Biochemist: We start with a nanobody against a Roadblock/LAMTOR2 domain-containing protein from Chloroflexineae.

Target: MNVTTILNETITSVKGAQFAGIVGTDGLGVAMAYHPATAELDLDIELAELELAELASRATAAAARIGAGFVRDLVIETDVLLMLAIQIMPGYYGVLGVLSEMANLGKARFALQAMVERLRTEL

Starting binder: EVQLLESGGGEVQPGGSLRLSCAASGFLLSRYWTSWYRQAPGKQREWVSTINSEGFLFYAESVKGRFTISRDNAKNTLYLQMSSLRAEDTAVYYCAKLDFPNFYPSKNVKRYWGQGTLVTVKP

The predicted pose of the binder on its target:
Amino acid sequence: MNVTTILNETITSVKGAQFAGIVGTDGLGVAMAYHPATAELDLDIELAELELAELASRATAAAARIGAGFVRDLVIETDVLLMLAIQIMPGYYGVLGVLSEMANLGKARFALQAMVERLRTEL
Amino acid sequence: EVQLLESGGGEVQPGGSLRLSCAASGFLLSRYWTSWYRQAPGKQREWVSTINSEGFLFYAESVKGRFTISRDNAKNTLYLQMSSLRAEDTAVYYCAKLDFPNFYPSKNVKRYWGQGTLVTVKP
Repeated sequence: MNVTTILNETITSVKGAQFAGIVGTDGLGVAMAYHPATAELDLDIELAELELAELASRATAAAARIGAGFVRDLVIETDVLLMLAIQIMPGYYGVLGVLSEMANLGKARFALQAMVERLRTEL
Repeated sequence: EVQLLESGGGEVQPGGSLRLSCAASGFLLSRYWTSWYRQAPGKQREWVSTINSEGFLFYAESVKGRFTISRDNAKNTLYLQMSSLRAEDTAVYYCAKLDFPNFYPSKNVKRYWGQGTLVTVKP
């Protein structure tokens, strides 16, 4: 089972999913998969995934400063996208972006958690 | 030279079925994202279905469960099996080669188009 297969299966399992991927904060770009309909959107998806990874890193640092442990997940809901990030391992985050108008937060979080669990066995 | 030739369009009653074909030359279907689009009179061209380069299948919500995209690599031909056809499916159908091995989520993705085949579903 390879990483790209896991990402594509996650996209197909979540209504409204536009991207799924692995982003690294240590300079390693790993993988991304996209829904074809994403090309019809006026969104900078490459920037969205980078910004999400940076926010997750900042949240992790803040949690450490207050003694709250690790960030388990990060959820950002905007007018257009529901974006989630869950840490796979130190320095690497699984990410999922879903159209807000079609999104169900619980289903999206569950799907991303399942994706991350599968990815840990491949990495 | 990239060429795409659609066929199989025609008139059909509501609830009927048609199979569209797209014969491709100048490239291998299996190496690229290939898609069906349609354009109804007076409307913008809209995305219908895609096979990505990994073989995953994607469908617009309006056709999910009724249309099936497939390809025959030996014949280098893309297909769209349409069933449970409705009046709103009336359109010129186009196949397209999308010129990116990694997804590029913008309208600037280079696309190669066929001439189209007309599908008319009687009211």

How does it sit?

Structural biologist: All the structures and binding effects here are computed predictions, not laboratory measurements. Numbering runs sequentially along each chain, with no antibody scheme.

The binder's W33, W47, T50 and F58 gather around target P36. CDR2 lies along the target helix spanning T4 to T12, while CDR3 reaches target Y34, A39 and E40.

Biochemist: Each step modifies the best design so far. What does the binder replacement P105L do?

Structural biologist: P105, in CDR3, rests against target Y34. The variant underperforms in silico. Leucine keeps that contact and adds target A39, but binder K107 stops packing against target E40. Proline's rigidity may help shape the loop.

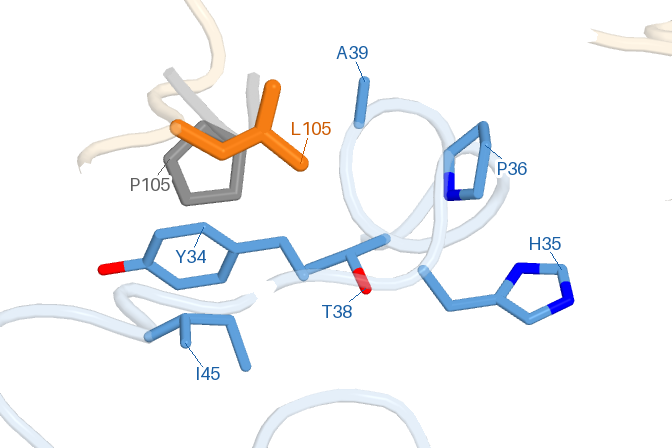
P105L near target Y34 and A39, with the old side chain gray, the new one orange and target residues blue. Here and below, any dashes link polar atoms that lie close in one sampled model; the description keeps to bonds found in a majority of the models.

Biochemist: And N52L, in CDR2?

Structural biologist: N52 hydrogen-bonds to target N8. Leucine is predicted to weaken binding greatly, and no reliable pose emerges. It is similar in size but lacks the amide, so the missing hydrogen bond is a likely cause.

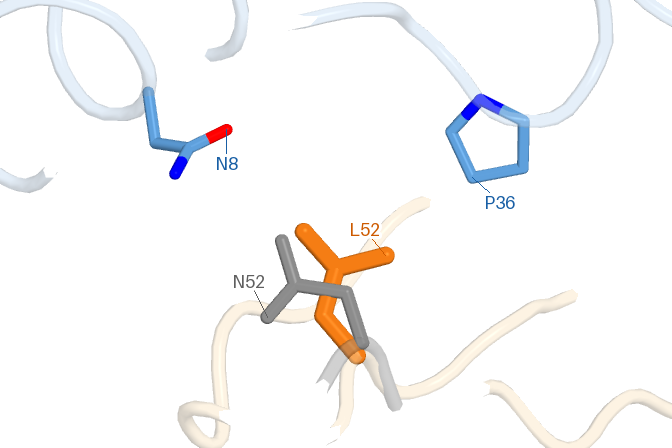
N52L beside target N8 and P36.

Biochemist: What about W33L/T50L/F56L/F103S?

Structural biologist: W33 and T50 touch target P36, F56 covers target T5, N8 and E9, and F103 meets target Y34. The combination is far inferior by the score and cannot be placed confidently. Removing so much aromatic surface probably costs packing, though no single replacement can be blamed.

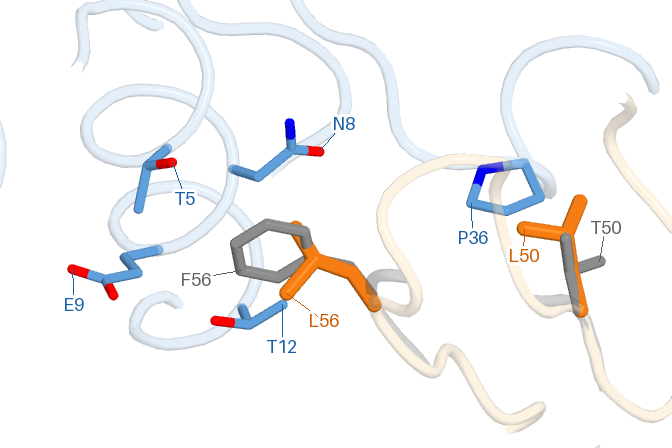
F56L and T50L laid onto the earlier pose, near target T5, N8, E9 and P36.

Biochemist: How does W33V/K107N fare?

Structural biologist: W33, in CDR1, sits against target P36. K107 touches target E40 and makes a backbone-to-backbone hydrogen bond with target A39. The pair underperforms badly in silico, leaving the pose uncertain. Asparagine could keep a backbone bond, so I suspect the lost tryptophan ring, but this step does not isolate it.

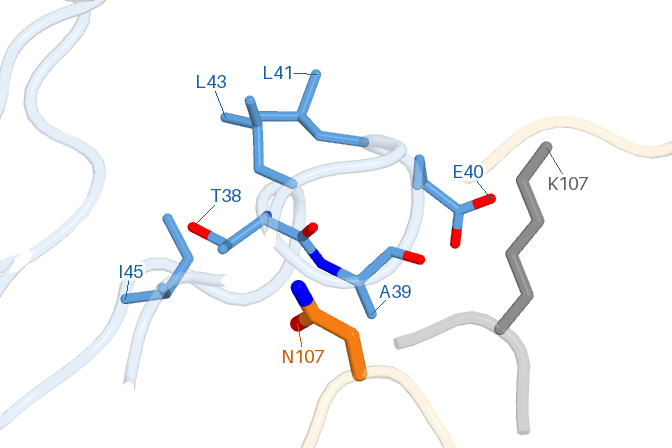
K107N laid onto the earlier pose, near target A39 and E40.

Biochemist: And F56S alone?

Structural biologist: F56 lies across T5, N8 and E9 of the target helix. Serine is predicted to weaken binding sharply, with no dependable pose. It is probably too small and polar to cover that surface.

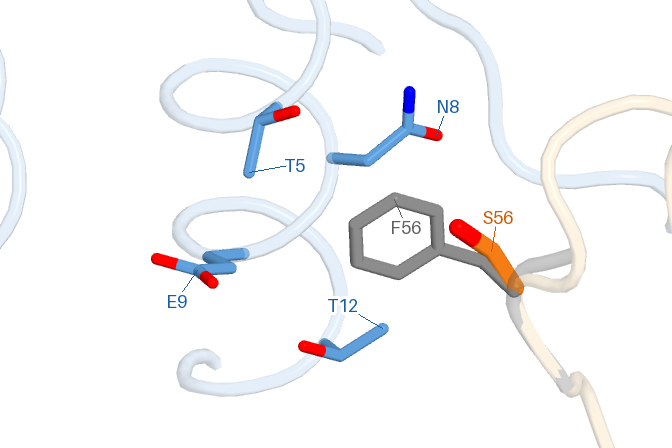
F56S laid onto the earlier pose, near target T5, N8 and E9.

Biochemist: What happens with F58G/P105L/S106F/K107E?

Structural biologist: F58 contacts target T12, H35 and P36. In CDR3, P105 meets target Y34, S106 grazes target A39, and K107 engages target A39 and E40. The variant is inferior by the score, and its placement is unclear. Glycine may leave a cavity, and glutamate may repel nearby target acids.

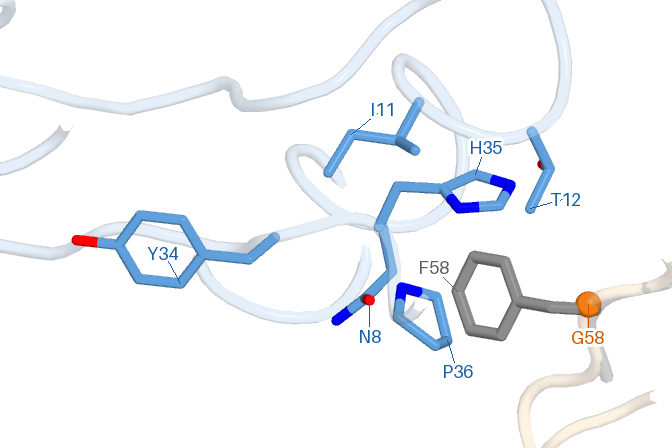
F58G laid onto the earlier pose, near target T12, H35 and P36.

Biochemist: What about F103Q/Y104R, in CDR3?

Structural biologist: F103 leans on target Y34, while Y104 has no consistent contact. The pair outperforms the start in silico and is carried forward. Q103 only brushes Y34, but R104 packs against it, hydrogen-bonds to it and forms a salt bridge with target E49.

Elsewhere, binder Y37 gains contact with target E40, and binder F100 and R111 with target A39, while F56 loses target E9. Arginine's long, charged side chain plausibly suits a tyrosine with acidic neighbours.

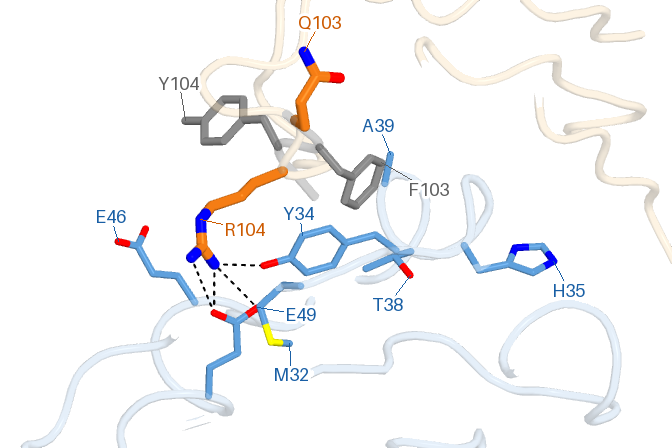
Y104R and F103Q near target Y34, E46 and E49.

Biochemist: And N52L/S53P/L57T/D99E?

Structural biologist: N52 bonds to target N8, L57 skims target T12, and S53 and D99 make no stable contact. This is far inferior by the score, without a trustworthy pose. N52L was already costly alone, and proline might also distort CDR2.

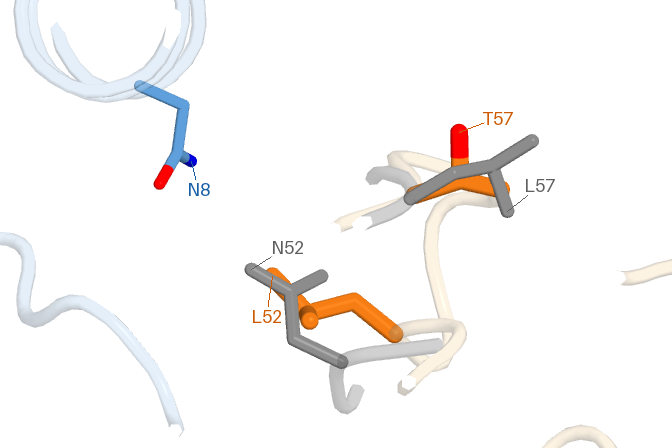
N52L and L57T with target N8.

Biochemist: How does E54Y/R104G do?

Structural biologist: E54, in CDR2, touches target T4, and R104 engages target Y34 and E49. The pair is predicted to weaken binding. Tyrosine still meets T4, but glycine hardly reaches Y34 and loses the salt bridge, which seems the likelier cost. Binder F56 regains target E9, and F100 leaves target A39.

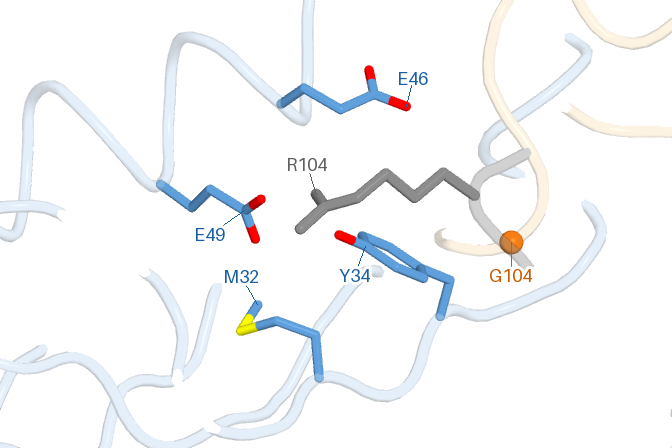
R104G near target Y34, E46 and E49.

Biochemist: And E54N/F58M/R104H/S106I?

Structural biologist: E54 and R104 start with those same partners, F58 sits on target T12, H35 and P36, and S106 brushes target A39. The variant underperforms heavily in silico and has no convincing placement. Losing both the F58 ring and arginine's dependable charge could explain it.

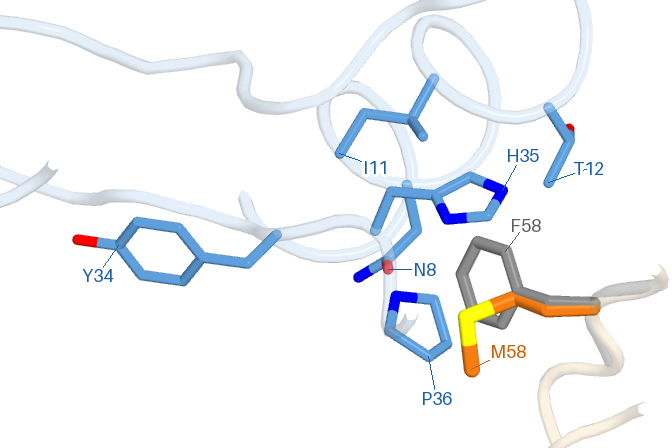
F58M laid onto the earlier pose, near target T12, H35 and P36.

Biochemist: What about W33Y/N52S/Q103D/P105Y?

Structural biologist: W33 now contacts target Y34 and P36, N52 bonds to target N8, Q103 grazes target Y34, and P105 touches target Y34, T38 and A39. The set is predicted to weaken binding severely. With no reliable pose and all three CDRs altered, the cause stays unresolved.

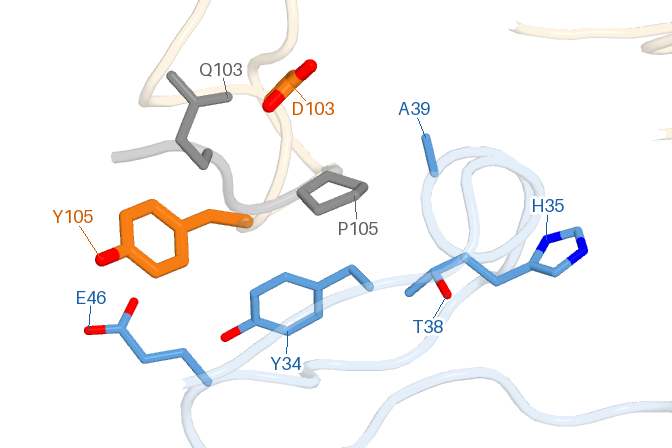
P105Y and Q103D laid onto the earlier pose, near target Y34, T38 and A39.

Biochemist: What does R104G do by itself?

Structural biologist: Arginine links target Y34 and E49. The glycine variant is inferior by the score. Only a faint touch on Y34 remains, and binder F56 and F100 change contacts as they did with E54Y/R104G. This isolates a contribution from R104, probably through its side-chain contacts, though glycine may also loosen the loop.

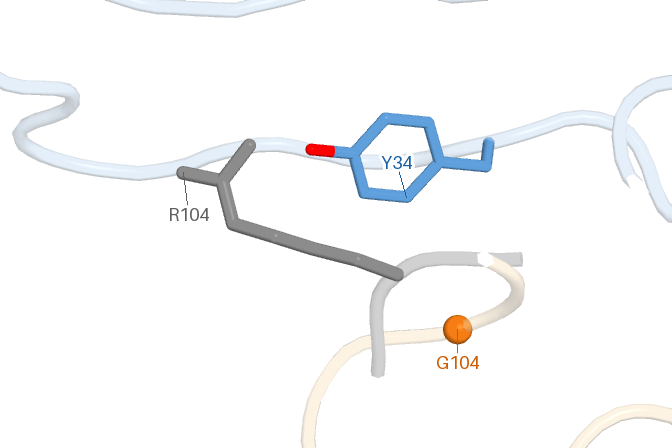
R104G beside target Y34, with the old binder laid onto the new pose.

Biochemist: And E54I/F56L/P105S/R111Y?

Structural biologist: E54 touches target T4, F56 covers target T5 and N8, and P105 meets target Y34, T38 and A39. R111, in CDR3, hydrogen-bonds to the backbone of target A39 and salt-bridges to target E40. The variant is far inferior by the score, with an uncertain pose. Packing and charge pairing may both suffer.

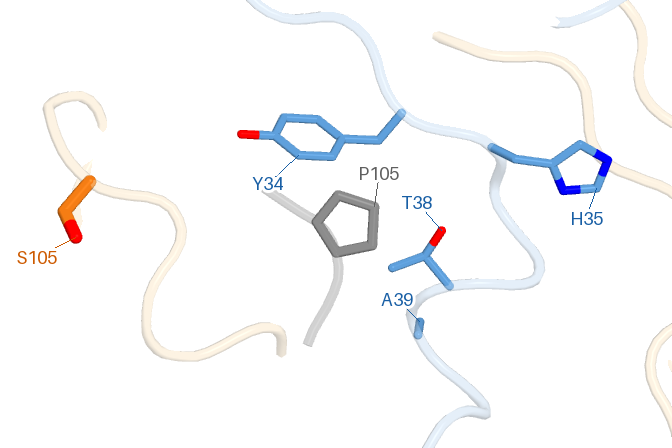
P105S laid onto the earlier pose, near target Y34, T38 and A39.

Biochemist: How about K107Y?

Structural biologist: K107 has its backbone bond to target A39. Tyrosine underperforms in silico. It only skims target A39, L41 and L43, the bond disappears, and binder P105 also loses A39. The bulky ring may shift the loop, which is how a side chain can break a backbone interaction.

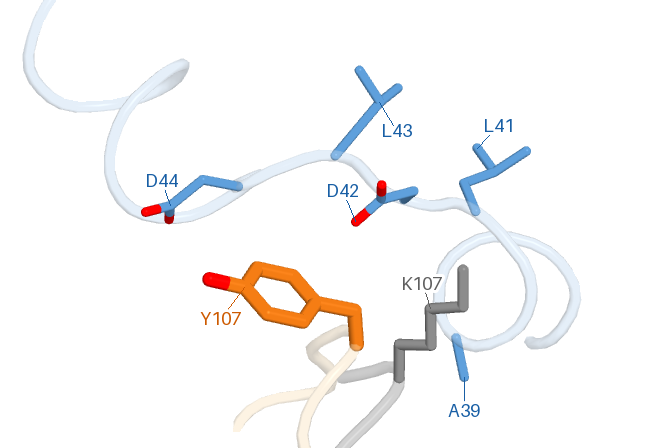
K107Y near target A39, L41 and L43.

Biochemist: And L98W?

Structural biologist: L98, early in CDR3, has no consistent target contact. Tryptophan is predicted to strengthen binding and joins the best design so far. It rests on target A39, which binder F100 gives up. Binder F56 regains target E9, while Y37 loses its hydrogen bond and packing with target E40. The larger side chain probably spans a gap that leucine cannot.

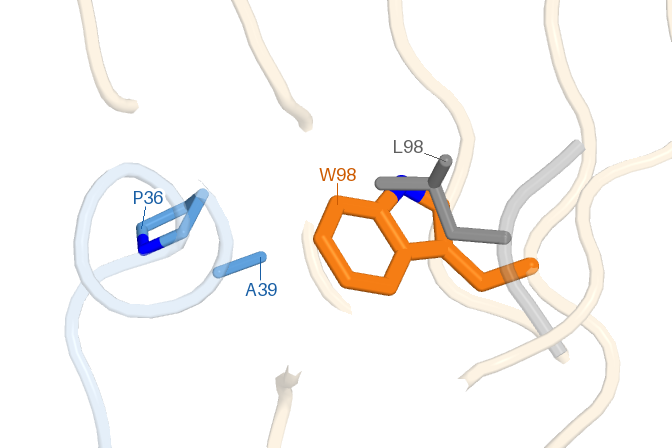
L98W near target P36 and A39.

Biochemist: What happens with L29V/R31S/D99E/S106R?

Structural biologist: L29 and R31 in CDR1 and D99 in CDR3 lack stable target contacts, and S106 grazes target A39. The combination is superior by the score, so all four are kept. V29, S31 and E99 still have no steady partner, but R106 lies against target E46 and forms a salt bridge with it.

Binder Y37 recovers its hydrogen bond to target E40, and W98 reaches target P36. Meanwhile, R104 loses packing against target E46, and K107 loses its backbone bond. The new charge pair is a plausible reason for the gain, but it is not isolated.

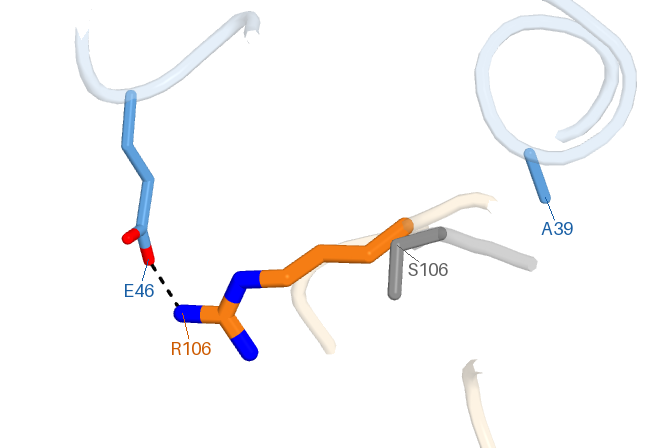
S106R near target A39 and E46.

Biochemist: What does N52L do in this background?

Structural biologist: N52 still bonds to target N8. The replacement is predicted to weaken binding. Leucine merely brushes target N8 and P36. Binder F58 gains target I11, but W33, E54 and F56 lose target Y34, T4 and E9, respectively. The hydrogen bond may help seat the surrounding residues.

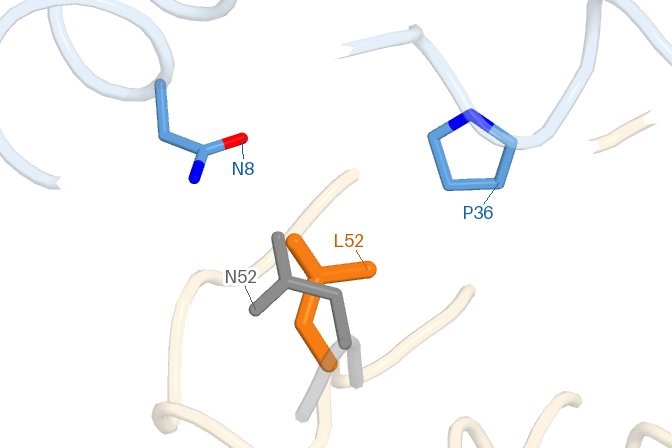
N52L with target N8 and P36.

Biochemist: And R111E?

Structural biologist: R111 forms a salt bridge with target E40. The charge reversal underperforms in silico. Glutamate finds no stable partner, although binder R104 regains packing against target E46. An attraction has probably become a repulsion.

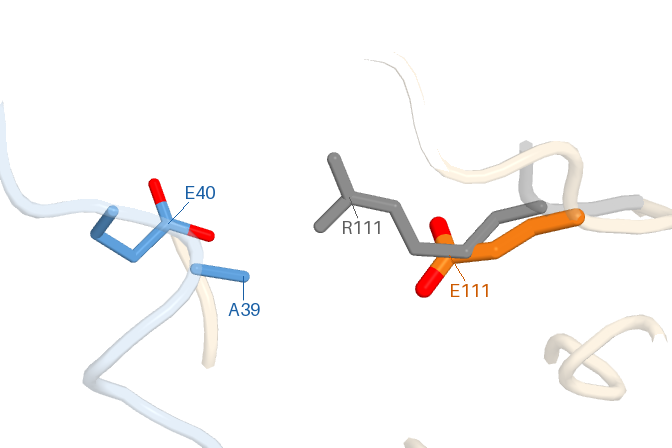
R111E near target A39 and E40.

Biochemist: Which design is best overall?

Structural biologist: The one carrying L29V/R31S/L98W/D99E/F103Q/Y104R/S106R. It is far superior to the start by the score, and its interface is predicted with confidence.

Final binder: EVQLLESGGGEVQPGGSLRLSCAASGFLVSSYWTSWYRQAPGKQREWVSTINSEGFLFYAESVKGRFTISRDNAKNTLYLQMSSLRAEDTAVYYCAKWEFPNQRPRKNVKRYWGQGTLVTVKP

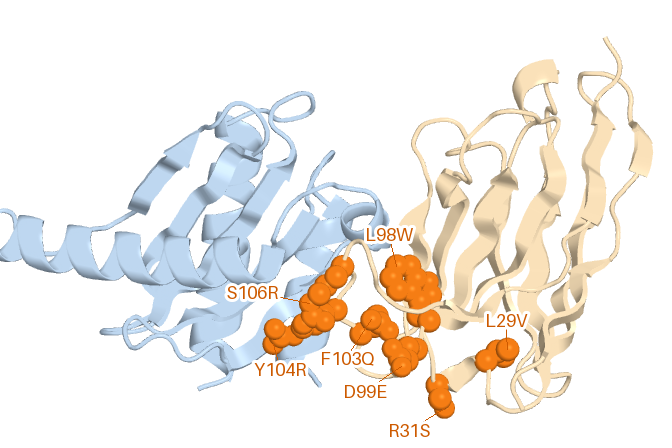
The final complex, with the target pale blue, the binder pale orange and side chains that differ from the start as orange spheres.

Biochemist: So what does this target want from a binder?

Structural biologist: The predictions favor aromatic packing around target P36, supplied by binder W33, W47, F58 and W98, with W98 also covering target A39. Along the target's first helix, they favor a ring at binder position 56 and asparagine at 52 to hydrogen-bond with target N8.

They also favor positive CDR3 side chains facing the target's acids. In the final model, R104 and R106 pair with target E46, K107 with target D42, and R111 with target E40. R104 has switched its salt bridge from E49 but still rests on target Y34, as does P105.

The predictions argue against leucine at binder position 52 or 105, serine at 56, glycine at 104, tyrosine at 107 and glutamate at 111. Shrinking W33 or F58 also looks risky, though that evidence comes only from combined replacements.